Client: The target is the Activator of Hsp90 ATPase homologue 1/2-like C-terminal domain-containing protein from Staphylococcaceae.

Target sequence: MEWEIVNLDMTFKVDAPVEEVFRAWTKPSLFKQWFMTTEETNKVAKNQFEINGDWEIIDVREGVEYRAIGTYIDIVSPYKLTFSFKMPQFSELEDIITVEFVDLTGATEVKFNQGIKVPFEGDTNDFEADKTEVKKEMETGYNLMFERLKQLCEG

Starting minibinder: MRRRRRRAFFAGAALFFFFYMLPDGAKSAKNKGELRAIEERVRKRARIWLEFSNDDKQKEAIRAVVTAALSLVEKYLEIIEKKEEQ

Predicted structure:
């Protein structure tokens, strides 16, 4: 099966020190509050925070479980994370997520990239329209999550 | 002239985000037409995702999510119908 990578790039600012924002991405007690889950919907949030360590989050909404898992590929604390991402109930394809945390002296610029693997087959014209629509949906959802991240860090 | 197979953007994260946004969309709908448009979109996405899934367990997961999504839309249709009767 052929596939291609569709890049999703987002940049935003958090008015908090880089160390605090990095912790919010790496500590399960914190990332369960904003990434995919809330305190009310989270069933599982855990990791072994080291290169080659695994992470897992499970969200339960309307009686359905949404599970995401991955492995840390690179860790440059508190400035960079690279990890794999997949939702095995929906797809065996793994995305690579890279997050850079730029220190702005008391604030942080977050640069988020997700390299989305998608099956690719046939004509590209319909694929380009679908790609645009789906990227917009994902950006909207990530923006809601990133707003919760900001609230968590900014207090 | 060759027949062309239709393709759709299919990725696990994309499936999650579609359903992640659905409750807010359904809750914010102002009339039955908007809710039925959401319902039609759910059914259309379900056909595409099931067509491109290669794994019976993944198909079952997609069907479960679709069933939950349609239940949610029906809930808000009932709420809107009650308001429109007043």
């Amino acid at each position: 099966m052929e596939w291609e990578i569709v890049n999703l790039d987002m940049t935003f600012k958090v008015d908090a020190p880089v160390e605090e924002v990095f912790r919010a991405w790496t500590k399960p007690s914190l990332f369960k509050q904003w990434f995919m889950t809330t305190e009310e919907t989270n069933k599982v949030a855990k990791n072994q925070f080291e290169i080659n360590g695994d992470w897992e989050i499970i969200d339960v909404r309307e009686g359905v479980e949404y599970r995401a898992i991955g492995t840390y590929i690179d860790i440059v604390s508190p400035y960079k994370l690279t990890f794999s991402f997949k939702m095995p109930q929906f797809s065996e394809l793994e995305d690579i997520i890279t997050v850079e945390f730029v220190d702005l002296t008391g604030a942080t610029e977050v640069k988020f990239n997700q390299g989305i693997k998608v099956p690719f087959e046939g004509d590209t014209n319909d694929f380009e329209a679908d790609k645009t629509e789906v990227k917009k949906e994902m950006e909207t959802g990530y923006n809601l999550m990133f707003e919760r991240l900001k609230q968590l860090c900014e207090g | 002239m060759r027949r062309r197979r239709r393709r759709a953007f299919f990725a696990g994260a994309a499936l999650f985000f579609f359903f992640y946004m659905l409750p807010d969309g359904a809750k914010s709908a102002k009339n039955k037409g908007e809710l039925r448009a959401i319902e039609e979109r759910v059914r259309k996405r379900a056909r595409i995702w099931l067509e491109f899934s290669n794994d019976d367990k993944q198909k079952e997961a997609i069907r479960a999510v679709v069933t939950a999504a349609l239940s949610l839309v029906e809930k808000y249709l009932e709420i809107i119908e009650k308001k429109e009767e007043q």

Consultant: Every structure and binding outcome here is computed, and none is measured.

Client: What does F16N/I62V do? Binder Phe16 lies against target Met36, Tyr66, Met87 and Met145, while Ile62 grazes target Phe90.

Consultant: Predicted affinity falls. The binder shifts, and although Val62 meets target Phe90, Asn16 reaches only Met87 and Phe90. A small amide probably suits this hydrophobic patch poorly.

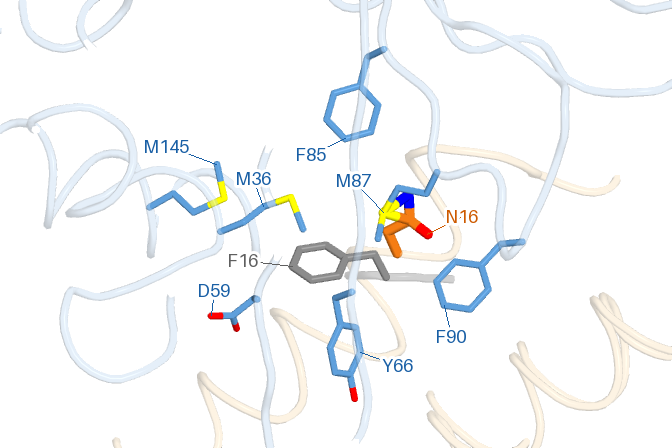
F16N (old side chain gray, new orange) near target Met36, Tyr66 and Met87 (blue). The close-ups each come from a single predicted structure, whose polar contacts are dashed; the discussion ignores those that don't recur across predictions.

Client: And R7S/M21L? Binder Arg7 contacts target Phe120, Glu121 and Phe127; Met21 contacts target Thr140, Gly141 and Leu144.

Consultant: This mutant comes out far ahead in the prediction and becomes the parent sequence. Ser7 hydrogen-bonds to target Glu4, Leu21 rests on target Glu137 and Thr140, and binder Phe52 gains target Pro119. A compact serine may seat the loop better, though either substitution could be responsible.

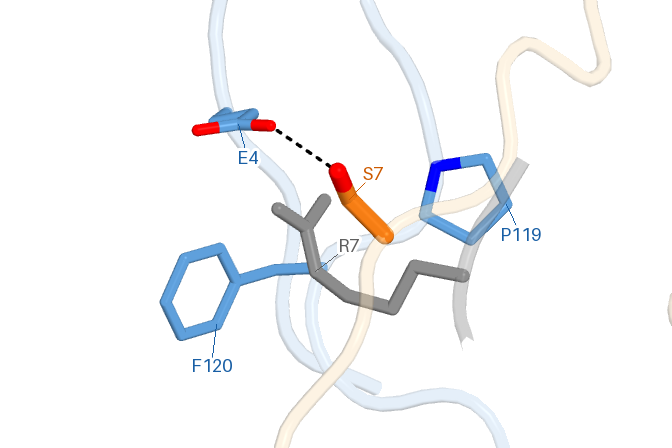
R7S with target Glu4, Pro119 and Phe120.

Client: How about A13L/P23Q? Binder Ala13 touches target Phe85, and Pro23 has no steady partner.

Consultant: It comes out behind in the prediction. Leu13 adds target Met87, Met138 and Tyr142, and Gln23 brushes target Arg61 and Glu62, but binder Tyr20 loses target Gly141 and Met145. Extra bulk at 13 may dislodge the first helix.

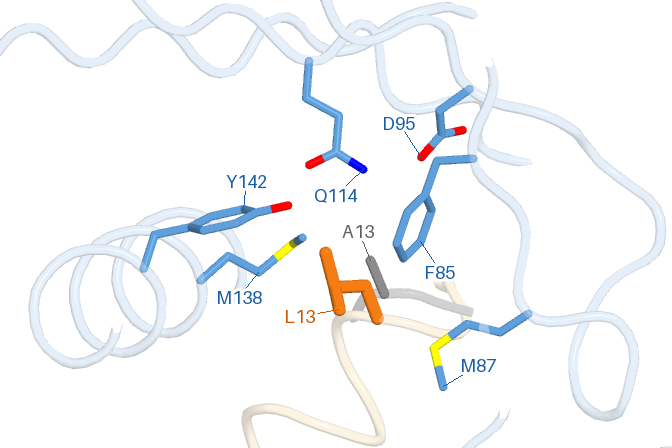
A13L among target Phe85, Met87, Met138 and Tyr142.

Client: What about R6V/A61G? Binder Arg6 forms a salt bridge with target Glu128 and a backbone hydrogen bond with Gly122. Binder Ala61 sits on target Gln89 and Phe90.

Consultant: Predicted affinity falls sharply. The binder moves, leaving Val6 barely against target Pro119 and Gly61 barely against Phe90. Valine cannot form the salt bridge, and glycine may loosen the third helix.

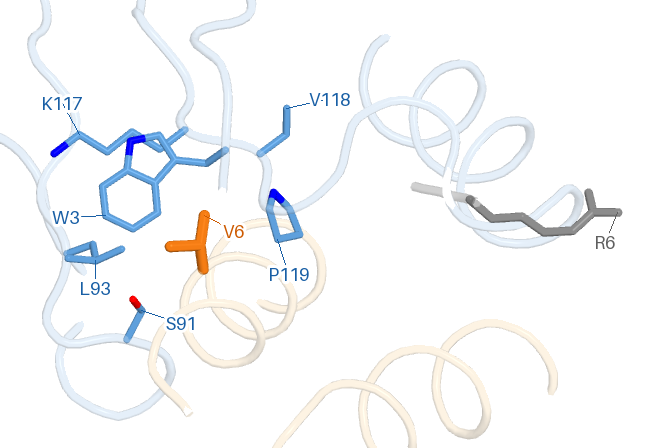
R6V with target Lys117, Val118 and Pro119.

Client: And R5P/G12V? Binder Arg5 pairs with target Glu2 and leans on Phe120 and Glu121; Gly12 skims target Met87, Phe90 and Ser91.

Consultant: The prediction puts it far behind. Pro5 only grazes target Asp130, Val12 meets target Met138, and the repositioned binder loses Ala13's contact with target Phe85. Lost charge pairing and crowding at 12 are both plausible causes.

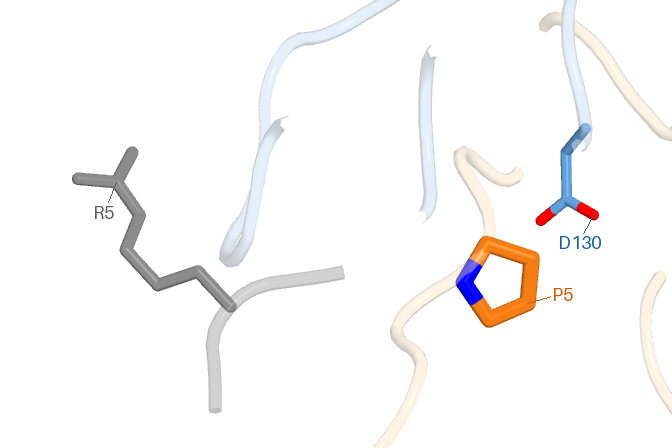
R5P beside target Asp130.

Client: What happens with S7R/Q58A? Binder Ser7 hydrogen-bonds to target Glu4. In the third helix, Gln58 hydrogen-bonds to target Glu92 and the Pro88 backbone, and contacts Gln89, Phe90 and Ser91.

Consultant: There is a large fall in predicted affinity. Arg7 only skims target residues 119–121, Ala58 keeps just target Phe90, and the binder shifts. Losing hydrogen bonds at both sites probably hurts.

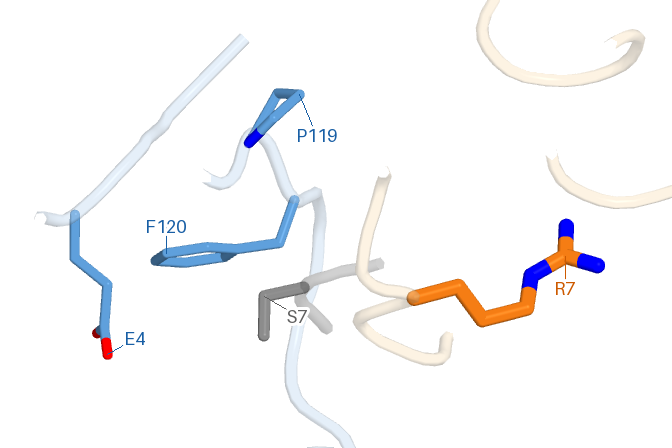
S7R near target Glu4, Pro119 and Phe120.

Client: Suppose that Gln58 substitution comes with another, as F9V/Q58A? Binder Phe9 nestles among target Val6, Ile116, Val118, Lys131, Val134 and Lys135.

Consultant: That also lands far behind in the prediction. Val9 moves to target Ser91 and Leu93, and Ala58 again retains only Phe90. Valine seems too small for the ring's pocket, but its effect is not isolated.

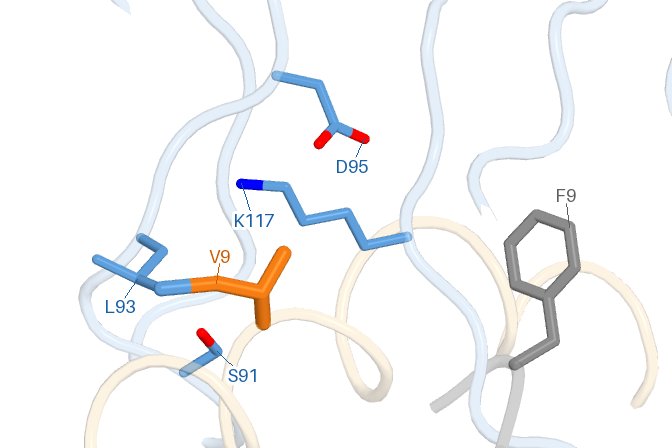
F9V with target Ser91 and Leu93.

Client: How does F10E/A68N fare? Binder Phe10 rests on target Ser91 and Pro119, and Ala68 brushes target Val64.

Consultant: Predicted affinity falls steeply. Glu10 makes a backbone hydrogen bond to target Ser91, and Asn68 contacts Val64, but binder Phe9 loses target Val6, Ile116 and Val118. The ring at 10 may help hold its neighbor in place.

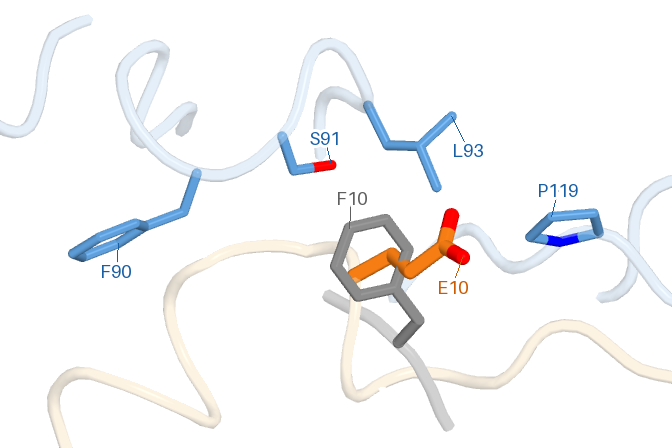
F10E near target Ser91 and Pro119.

Client: And A14M/Q58N? Binder Ala14 lightly touches target Val134 and Met138, while Gln58 holds the target's 88–92 loop.

Consultant: This mutant finishes far behind in the prediction. The binder shifts, and Met14 finds no steady partner. Asn58 touches target Phe90 and bonds to the Gln89 backbone, perhaps being too short for glutamine's hydrogen bonds.

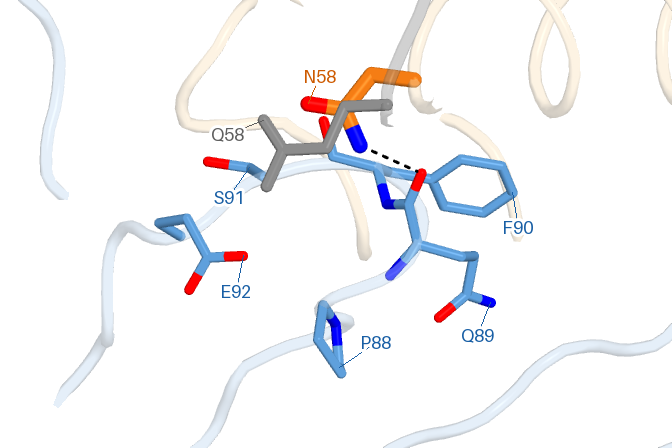
Q58N beside target Pro88, Gln89, Phe90 and Glu92.

Client: What of R6Y/A13K, replacing the binder's partners for target Glu128 and Phe85?

Consultant: Predicted affinity falls a long way. Tyr6 has no lasting contact, and Lys13 forms a salt bridge with target Asp95 as the binder moves. That pairing apparently cannot offset the lost arginine contacts or a charge entering a hydrophobic site.

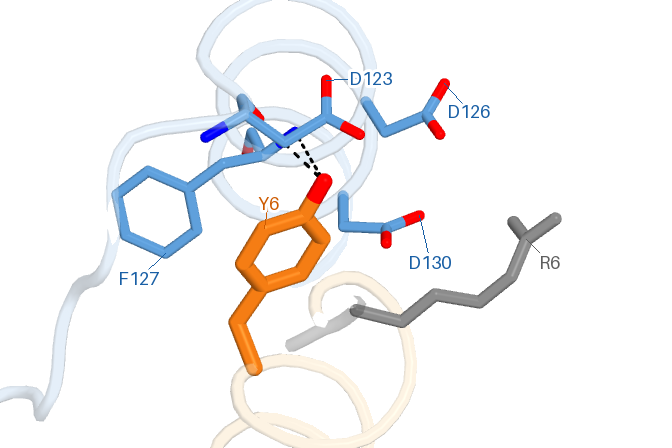
R6Y with target Asp123, Asp126, Phe127 and Asp130.

Client: And R6P/A61P? Again, binder Arg6 holds target Gly122 and Glu128, and Ala61 meets target Gln89 and Phe90.

Consultant: In the prediction it comes out far behind. The binder shifts, Pro6 has no steady contact, and Pro61 keeps only target Phe90. Proline lacks a backbone NH, so it may disturb both loop and helix.

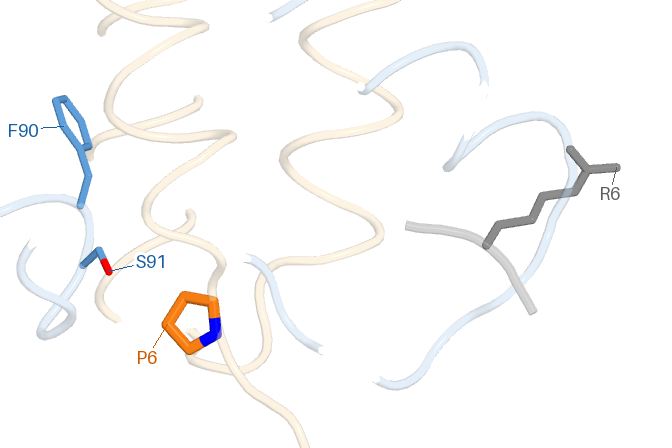
R6P with target Phe90 and Ser91.

Client: How about R5E/F10H? Binder Arg5 pairs with target Glu2, and Phe10 covers target Ser91 and Pro119.

Consultant: Predicted affinity falls heavily. Glu5 just grazes target Trp3, His10 just grazes Pro119, and binder Phe9 loses part of its pocket. The target's nearby glutamates likely repel Glu5, and histidine offers a more polar ring.

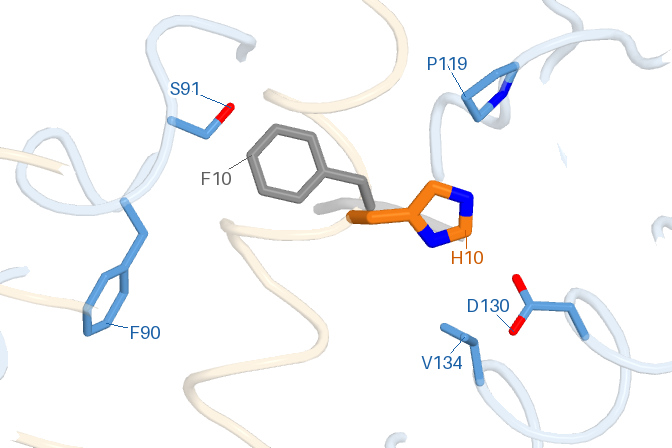
F10H near target Ser91 and Pro119.

Client: What does S7R/A13V do? Binder Ser7 bonds to target Glu4, and Ala13 touches target Phe85.

Consultant: It comes out well behind in the prediction. Arg7 barely reaches target Glu121, and Val13 adds target Met138, but the binder moves and Phe9 slips from target Val6, Ile116 and Val118. Both sites may prefer small residues.

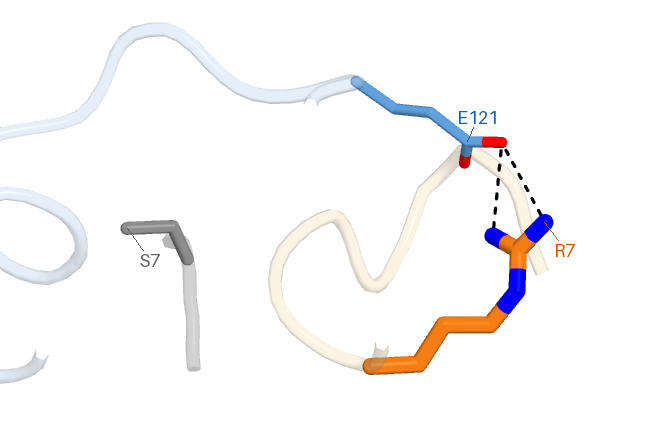
S7R beside target Glu121.

Client: And F16L/N54W? Binder Phe16 spans target Met36, Tyr66, Met87 and Met145; Asn54 skims target Met1.

Consultant: The fall in predicted affinity is large. In a shifted pose, Leu16 keeps only target Met36 and Met87, and Trp54 finds no stable partner. Like asparagine, leucine may lack the ring's reach.

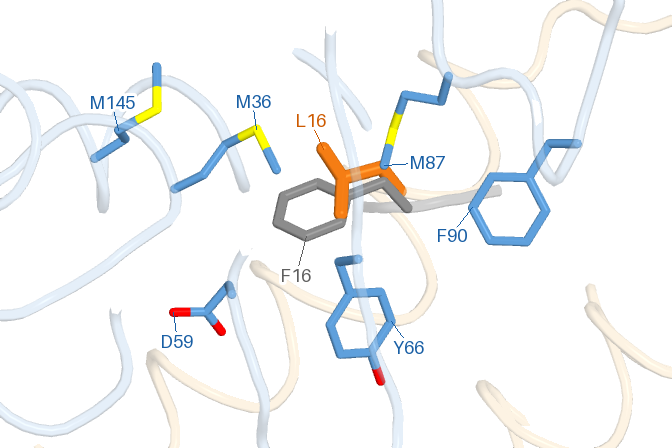
F16L among target Met36, Tyr66, Met87 and Met145.

Client: What about F17M/P23Q? Binder Phe17 lies along target Met138, Gly141, Tyr142 and Met145, and Pro23 has no steady partner.

Consultant: Predicted affinity rises, and this becomes the parent sequence. Met17 keeps the same partners, Gln23 rests on target Arg61, and binder Ser7 and Leu21 gain the target's Glu121 backbone and Gly141, respectively. Flexible methionine may fit more easily, or removing proline may relax the helix. P23Q lost ground alongside A13L, and neither substitution here is isolated.

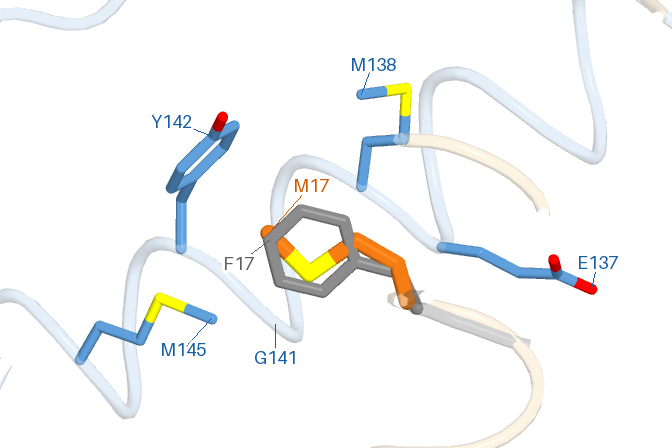
F17M against target Met138, Gly141, Tyr142 and Met145.

Client: Which design is best overall, and what does this target want?

Consultant: R7S/M21L/F17M/P23Q is best, far ahead of the start in the prediction: MRRRRRSAFFAGAALFMFFYLLQDGAKSAKNKGELRAIEERVRKRARIWLEFSNDDKQKEAIRAVVTAALSLVEKYLEIIEKKEEQ

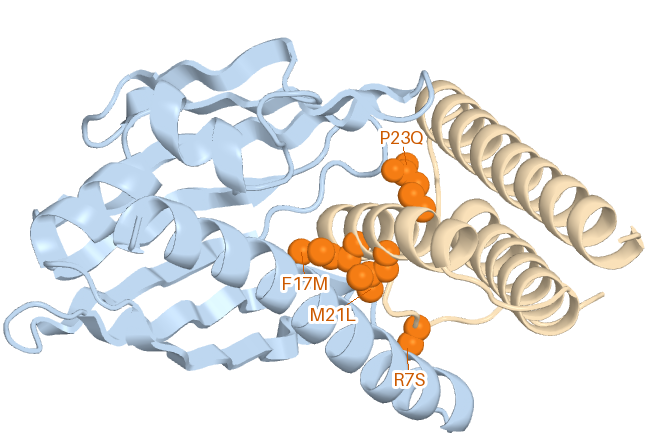
The final complex, with the target pale blue, the binder pale orange and changed side chains as orange spheres.

Consultant: Since substitutions came in pairs, single-position preferences are inferences. The predictions favor binder Phe9 in the pocket around target Val6, Ile116 and Val118, Phe10 on target Pro119, and Phe16 among target Met36, Tyr66, Met87 and Met145. Binder Met17, Tyr20 and Leu21 cover the target helix from Glu137 to Met145 with largely hydrophobic side chains.

They also favor small residues at binder positions 7 and 12–14, arginines at 5 and 6, and Gln58 with Ala61 against the target loop around Phe90. Binder Arg45, never varied, pairs with target Glu133 and Glu137. They disfavor smaller or polar replacements at binder 9, 10 and 16, added bulk at 12–14, shortening Gln58, and glycine or proline at 61.